# Recognizing the loops and chain end of a type III pantothenate kinase

A surface made largely of loops poses a chemical problem. Its exposed backbone groups are already content with water, and a binder must offer them well-aligned hydrogen bonds while accommodating the charged and nonpolar side chains nearby. Here that surface belonged to a type III pantothenate kinase from Alphaproteobacteria, and the binder was a nanobody. All structures and binding outcomes were computational estimates, and none was measured.

Target sequence: MLLVIDGGNTNIVFGLRQGKDQFLNWRKSTDPAFTADDYASWLAFHLKSHDYTFADITGIMISTVVPETLPALRRFAGRYIDAPCYVLTADDLSHGVTIAIDKPEQAGADRIANAAAVSSIYACPSIVIDFGTATTFDYISGEGEYCGGVISPGVNLSIDALYQAAARLPLIDPAHWHKDLPIIGKTTIAAMNSGLFFGYISLFEGIVARIKDNANAPDATVVATGGLGAIFCDASPIINIYDPTLTLKGLAIIFERQQVTL

Starting nanobody: QVQLVESGGGLVQAEGSLRLSCLVSGDTRGYASIGWYRQAPGKQREFVARIEYNGNTSYADSVRGRFTISKDNSKKTLYLQMGSLQPEDTAVYYCRLSKNRSYWGQGTQVTVSS

The two are predicted to dock like this:
Amino acid sequence: MLLVIDGGNTNIVFGLRQGKDQFLNWRKSTDPAFTADDYASWLAFHLKSHDYTFADITGIMISTVVPETLPALRRFAGRYIDAPCYVLTADDLSHGVTIAIDKPEQAGADRIANAAAVSSIYACPSIVIDFGTATTFDYISGEGEYCGGVISPGVNLSIDALYQAAARLPLIDPAHWHKDLPIIGKTTIAAMNSGLFFGYISLFEGIVARIKDNANAPDATVVATGGLGAIFCDASPIINIYDPTLTLKGLAIIFERQQVTL
Amino acid sequence: QVQLVESGGGLVQAEGSLRLSCLVSGDTRGYASIGWYRQAPGKQREFVARIEYNGNTSYADSVRGRFTISKDNSKKTLYLQMGSLQPEDTAVYYCRLSKNRSYWGQGTQVTVSS
Repeated sequence: MLLVIDGGNTNIVFGLRQGKDQFLNWRKSTDPAFTADDYASWLAFHLKSHDYTFADITGIMISTVVPETLPALRRFAGRYIDAPCYVLTADDLSHGVTIAIDKPEQAGADRIANAAAVSSIYACPSIVIDFGTATTFDYISGEGEYCGGVISPGVNLSIDALYQAAARLPLIDPAHWHKDLPIIGKTTIAAMNSGLFFGYISLFEGIVARIKDNANAPDATVVATGGLGAIFCDASPIINIYDPTLTLKGLAIIFERQQVTL
Repeated sequence: QVQLVESGGGLVQAEGSLRLSCLVSGDTRGYASIGWYRQAPGKQREFVARIEYNGNTSYADSVRGRFTISKDNSKKTLYLQMGSLQPEDTAVYYCRLSKNRSYWGQGTQVTVSS
């Protein structure tokens, strides 16, 4: 089975591929102090709960946007797993995604993985919205090229900023958000929930509309990923597809590309 | 790094057939797809057919059932078998390989007379 590792700013996701487009996956907090043995102990527990061992892993694809985590992840793979291991980078690995931005080396590995997934599984042209630590929008051309995008403050960062901006504002919990919230809040908490939730919907609807117009791609497929994507997909018809494992699928595709030549 | 050279274009009568070839040289490890595009005079370049790294094929609706894409890895050659050709198929045909960048051939002219 293929193991894919998506190292984000907040969480590292370990995905074990079960079949085409199917994963068992586990999350841990991103911690640069975590050792190779810490990863091994943690993952071995989760593998055992499904009757797997490291011997069942036949390949590894590593991606991280936090460079400080990479040495321990590499040592973990090398010590505990006897299988081919690749690290996704914009310029060192032949990942198969045509990067069409001014400085191709600045393309994040997670964005490259998302572009690979969307261009292989879904329709192009497309726009990928990742509701992560930042909210990102990436335009993928009709030829499957990564053309750049937009970076906005993430939902949790915006919640934290509002909480810190005034001495008596409460910290908002997005777990209660739904499409039927009243737009005119009659309490401070209701007003904050409305502004954050509907303000965010207006933000991504407006950005998507501007991307579609600028790229002359009115029919671009909008694919959302990230933790809050399900709520926003339910609340806005502009999101065509919610895929919570999009990045993991992209990493698996890039791993498969390493196994073939023309 | 990667070079693509098309051949096999020419003049053919309507309902005729042609086979285009694209010879690939250089390092293709990690490629996403290889395929054919075409550009008629005064029009934008359009997709014709593609083979993904995993062998999956795709065709533009305008050529489905008439054109067949194939490859021969031992010869590092991509083919486009074009049948039932019509005047609207007249274009320059380009080979494209998708990797960390796009690689394009020089093109080969196909002209279909009525």

The site comprised the target's loop around S94 to T98, the acidic residues E143 and E145, and a helix leading into the tail that ended at L262. Numbering ran sequentially along each chain, without an antibody scheme. Each design was compared with its parent sequence, the best found up to that point.

## CDR1 and CDR2 at the target's tail

The first design, Y31L, replaced a CDR1 tyrosine that rested against the target's T261 and L262. It was predicted to diminish binding sharply. Leucine only grazed R257 and L262, and the binder's I34 lost its hold on L262. The branched side chain may have constrained the loop while giving little contact in return.

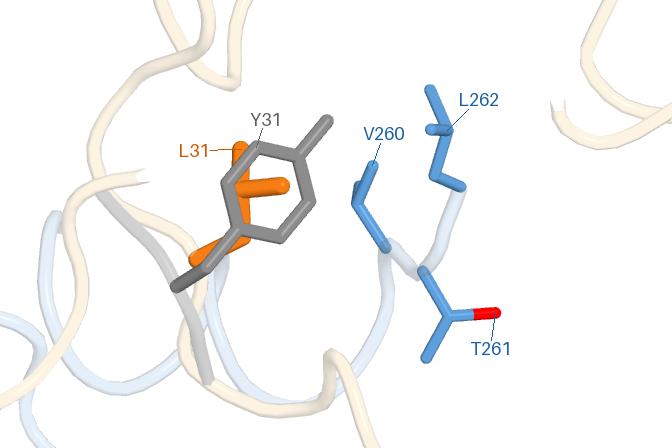
Y31L near target V260, T261 and L262, with the old side chain gray, the new one orange and target residues blue. Only one of the repeated predictions is pictured each time, with dashes for its possible hydrogen bonds; the text counts only contacts that most of the models share.

In CDR2, Y53L removed a ring that lay across the target's I253, E256, R257 and V260 and hydrogen-bonded to E256. This design underperformed badly in silico. Leucine reached only R257 and V260, and other contacts with the tail disappeared. Tyrosine's broad face and hydroxyl probably suited this partly polar helix.

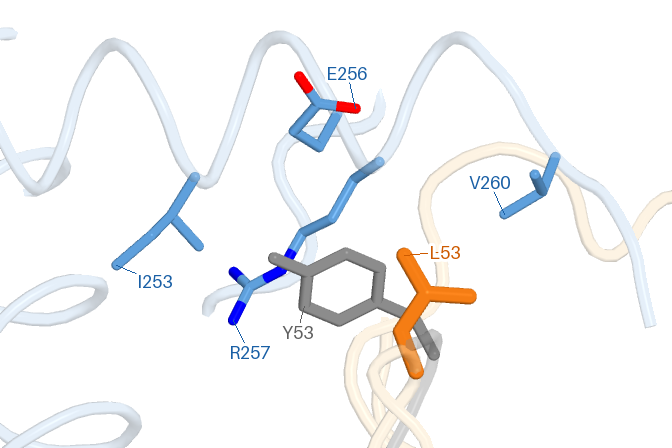
Y53L beside target I253, E256, R257 and V260.

Y31G stripped away the side chain that met the target's T261 and L262. The substitution was expected to enhance affinity and entered the parent sequence. Glycine made only glancing contacts. The binder's L97 now met L262, while V24, I34 and K71 drew away from it. Backbone freedom may have mattered more here than side-chain contact.

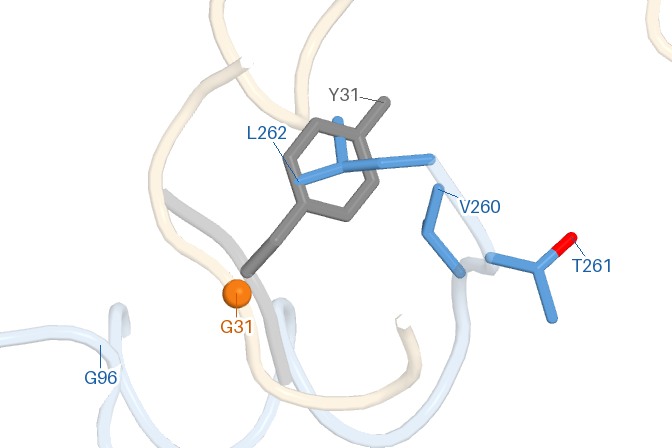
Y31G with target G96, V260, T261 and L262.

I34D put a charge in place of a CDR1 isoleucine that now just brushed the target's L262. The design was far less likely to bind, by the model, and yielded no reliable complex. This position usually faces a nanobody's core, where a carboxylate would be costly to bury.

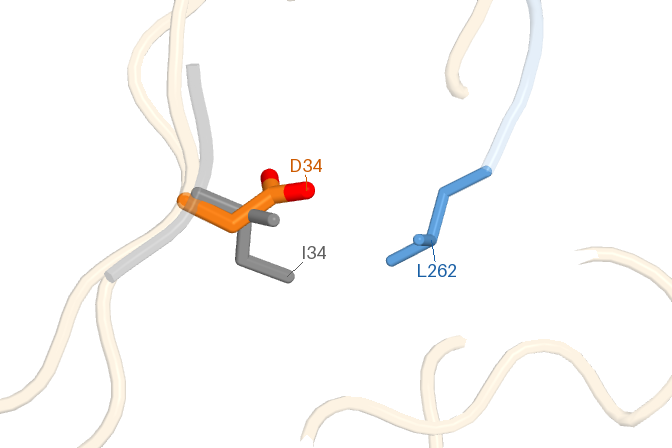
I34D near target L262.

R29N shortened a CDR1 arginine that hydrogen-bonded through its backbone to the target's S94, lay against Q258 and bonded to that residue's backbone. Binding was predicted to diminish. Asparagine kept the S94 bond and found T261, but lost Q258, perhaps for lack of reach.

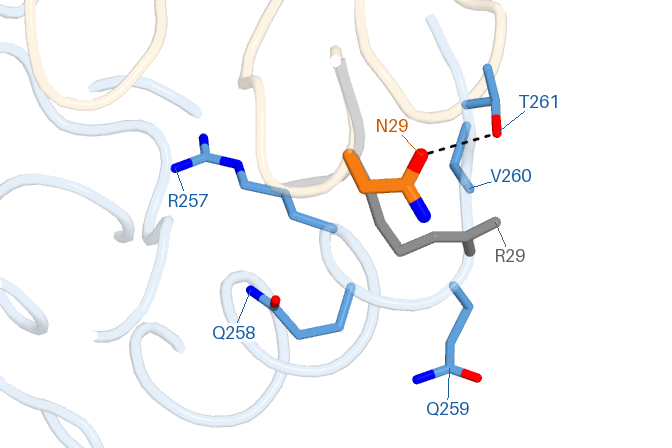
R29N beside the target segment from R257 to T261.

## The CDR3 and CDR1 contacts

S102Y enlarged a CDR3 serine that scarcely reached the target's T98. It outperformed its parent in silico and was carried forward. The ring lay against T98 and E145 and hydrogen-bonded to E145, while the binder's I34 and K71 regained L262. Although R29 and S98 of the binder gave up some contact, tyrosine apparently bridged a gap too wide for serine.

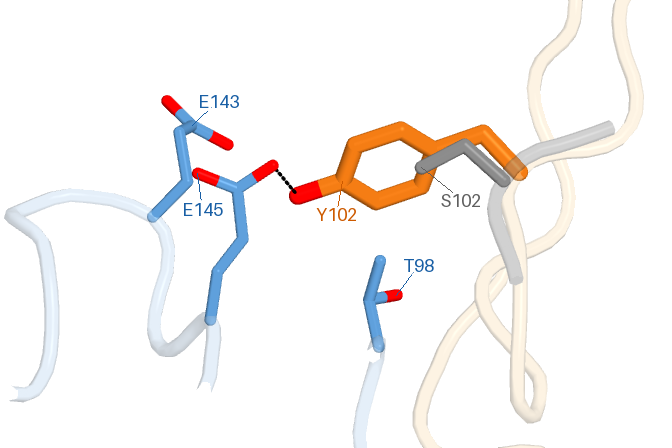
S102Y with target T98, E143 and E145.

K99R exchanged the cationic side chain of a CDR3 residue whose backbone hydrogen-bonded to the target's T98. Affinity was expected to fall. Arginine leaned against L93 and S94, and its backbone paired with V97 instead. The larger group may have pulled the loop out of register.

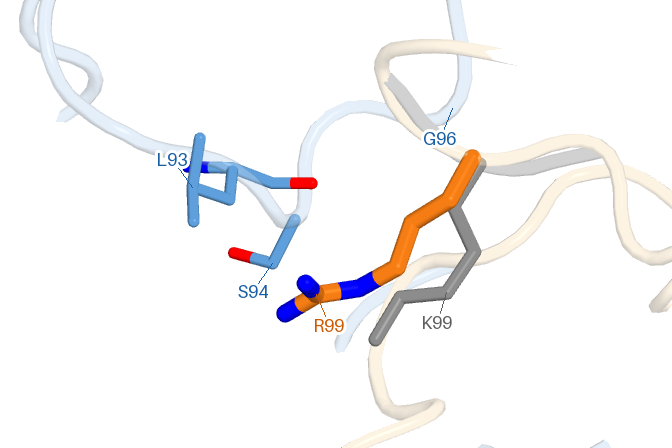
K99R near target L93, S94 and G96.

G30Y added a ring to the CDR1 glycine whose backbone paired with those of the target's G96 and R257. By the model, binding became much less likely. Tyrosine settled against V260, T261 and L262, but the glycine's bonds vanished, as did those from the binder's R29. There was probably no room for a side chain in the original arrangement.

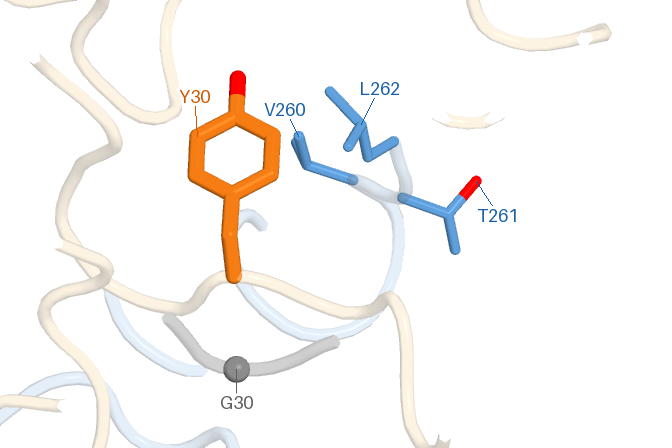
G30Y with target V260, T261 and L262, the old binder laid onto the new pose.

S33F replaced a CDR1 serine at the fringe of the target's L262. The design underperformed in silico. Phenylalanine merely skimmed E143 and L262, and the binder's R29 lost its bond to Q258. The added bulk seemed to find no pocket to fill.

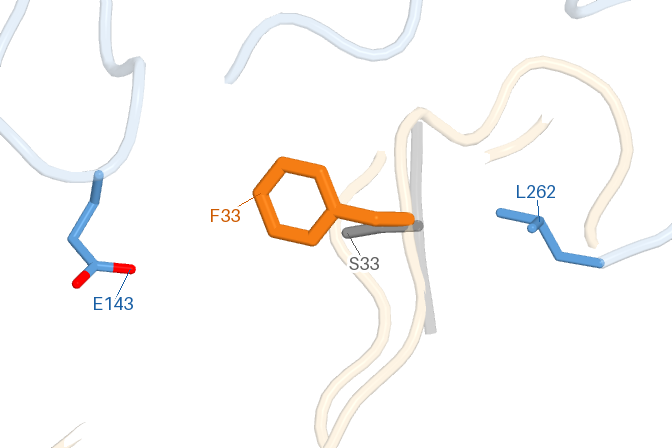
S33F with target E143 and L262.

Y102D exchanged the new tyrosine, which engaged the target's T98 and E145, for an acid. This was predicted to diminish binding. Aspartate hydrogen-bonded to T98 but brought its negative charge close to E145. Repulsion and the loss of the ring's surface were both plausible causes.

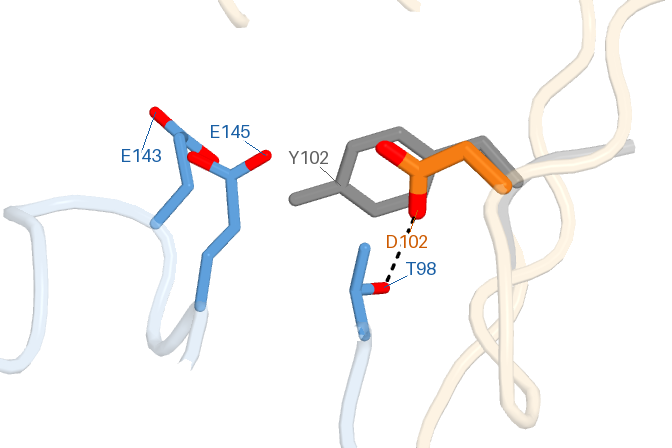
Y102D with target T98, E143 and E145.

R101H altered a CDR3 arginine that had only marginal contact with the target's T98. Predicted binding was essentially unchanged, and the parent sequence was retained. Histidine was just as peripheral, suggesting that this side chain contributed little.

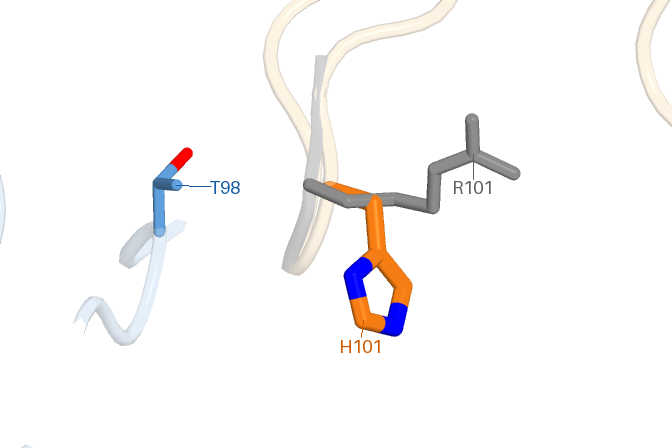
R101H near target T98.

## CDR1 between the target's loop and tail

I34Y introduced a larger residue where isoleucine once again rested on the target's L262. It was expected to reduce affinity. Tyrosine still touched L262, but the binder's T28 lost its contacts there and R29 lost its bond to S94. A ring in this usually inward-facing position may have displaced CDR1.

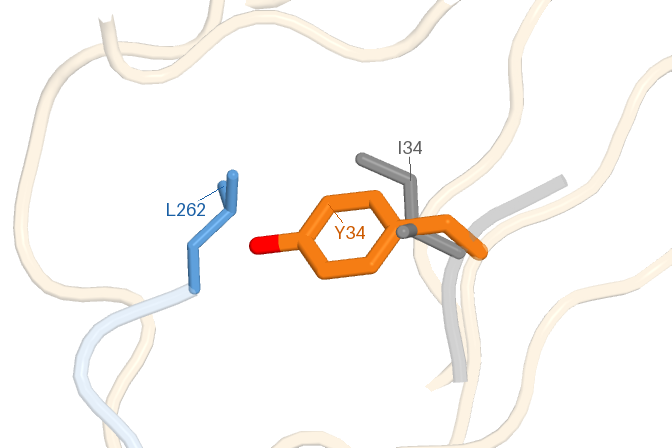
I34Y beside target L262.

G30L placed an aliphatic side chain on the glycine that linked the target's G96 and R257. The design fell far short of its parent in silico. Leucine met V260 and L262, and its backbone paired with V260 in place of the original partners. As with tyrosine, new nonpolar contact apparently could not repay the loss of glycine's close fit.

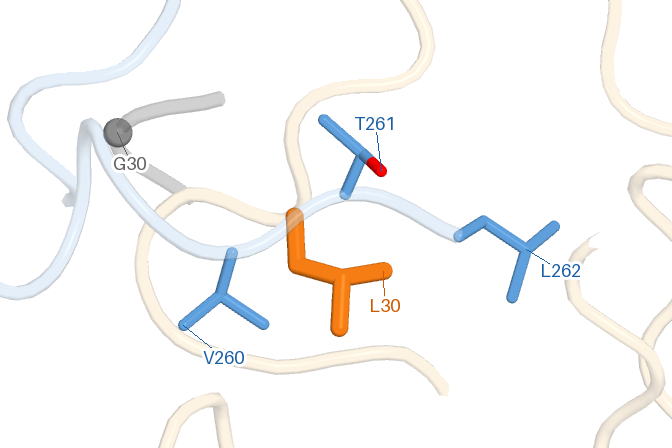
G30L with target V260, T261 and L262, the old binder laid onto the new pose.

R29F made an aromatic residue of the arginine that hydrogen-bonded to the target's S94 and Q258. A steep drop in affinity was expected, and the model could not place the binder with confidence. A long, flexible, polar side chain seemed to suit this position better than either replacement, though no contacts were available to confirm why.

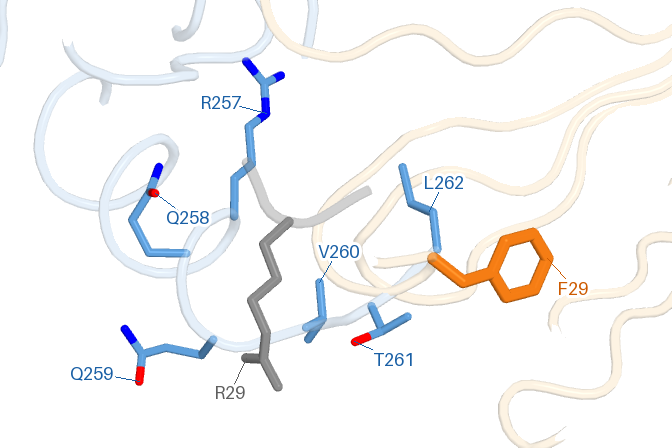
R29F laid onto the earlier design's pose, beside target R257 through L262.

## CDR3 and CDR1 along the target's loop and acidic patch

K99S trimmed the lysine whose backbone bonded to the target's T98. It was predicted to boost binding and joined the parent sequence. Serine kept that bond and added a backbone-to-backbone bond with T98, although the binder's R29 lost its bonds to S94 and Q258, and K71 left L262. Taken with the arginine result, this suggested that a small side chain let the backbones align more closely.

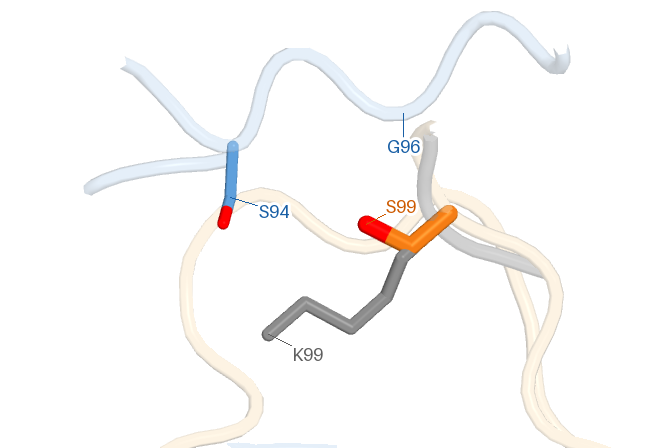
K99S near target S94 and G96.

A32Y enlarged a CDR1 alanine nestled against the target's G96. The model judged the design much less likely to bind and gave no dependable arrangement. A space that fitted a methyl group was probably too tight for a ring.

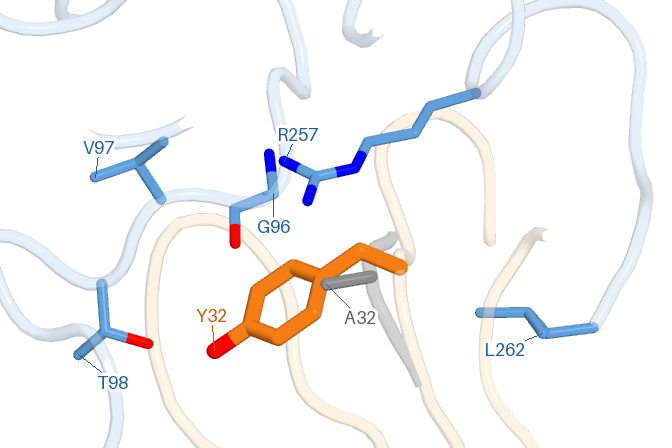
A32Y laid onto the earlier design's pose, with target G96, V97, T98, R257 and L262.

R96Y replaced the CDR3 arginine that formed a salt bridge with the target's E143. Binding was predicted to diminish greatly, and no trustworthy complex emerged. Neutral tyrosine could not supply the charge pairing, which was the likeliest explanation.

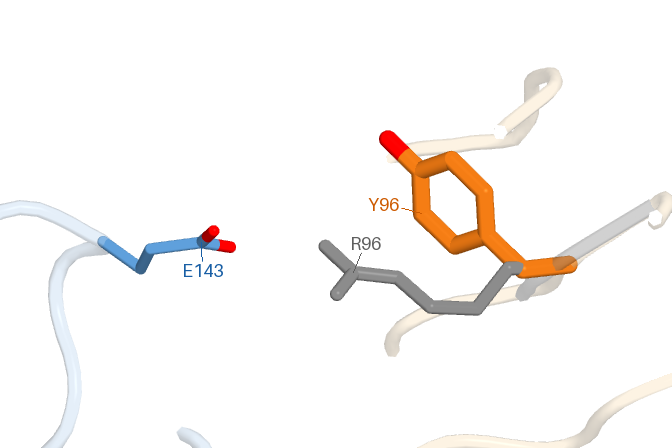
R96Y laid onto the earlier design's pose, near target E143.

## What the site asked of a binder

The best design combined Y31G, S102Y and K99S. It far outperformed the starting nanobody in silico, and its interface was predicted with confidence.

Final nanobody: QVQLVESGGGLVQAEGSLRLSCLVSGDTRGGASIGWYRQAPGKQREFVARIEYNGNTSYADSVRGRFTISKDNSKKTLYLQMGSLQPEDTAVYYCRLSSNRYYWGQGTQVTVSS

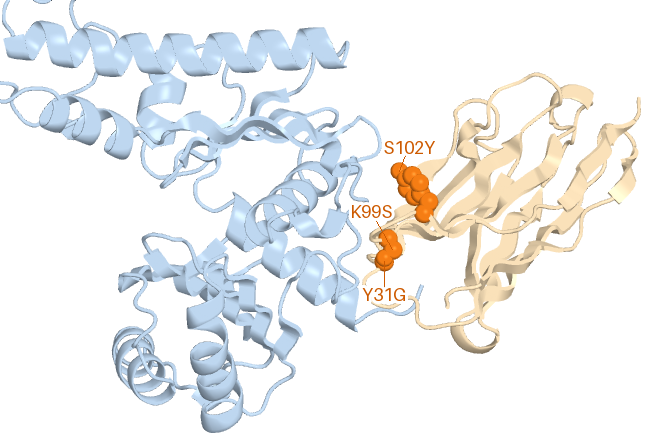
The final complex, with the target pale blue, the binder pale orange and side chains that differ from the start as orange spheres.

The predictions favored small residues where the binder approached the target's backbone: glycine at 30 and 31, alanine at 32 and serine at 99. Beside S99, the binder's N100 hydrogen-bonded to the target backbone at A90, L93, H95, G96 and I99, although it was never varied.

Larger side chains were favored where they had a matching partner. The binder's Y53 covered the target's helix, Y102 spanned T98 and E145, and R96 paired with E143. The target's L262 was held by the binder's T28, I34 and L97, with isoleucine preferred at 34 over both an acid and a ring. Arginine was preferred at binder position 29, though its hydrogen bonds did not persist in the final model, while position 101 tolerated histidine.

The predictions argued against added bulk at binder positions 30, 32, 33 and 99, leucine at 31 or 53, a negative charge beside the target's E145, and loss of the positive charge facing E143.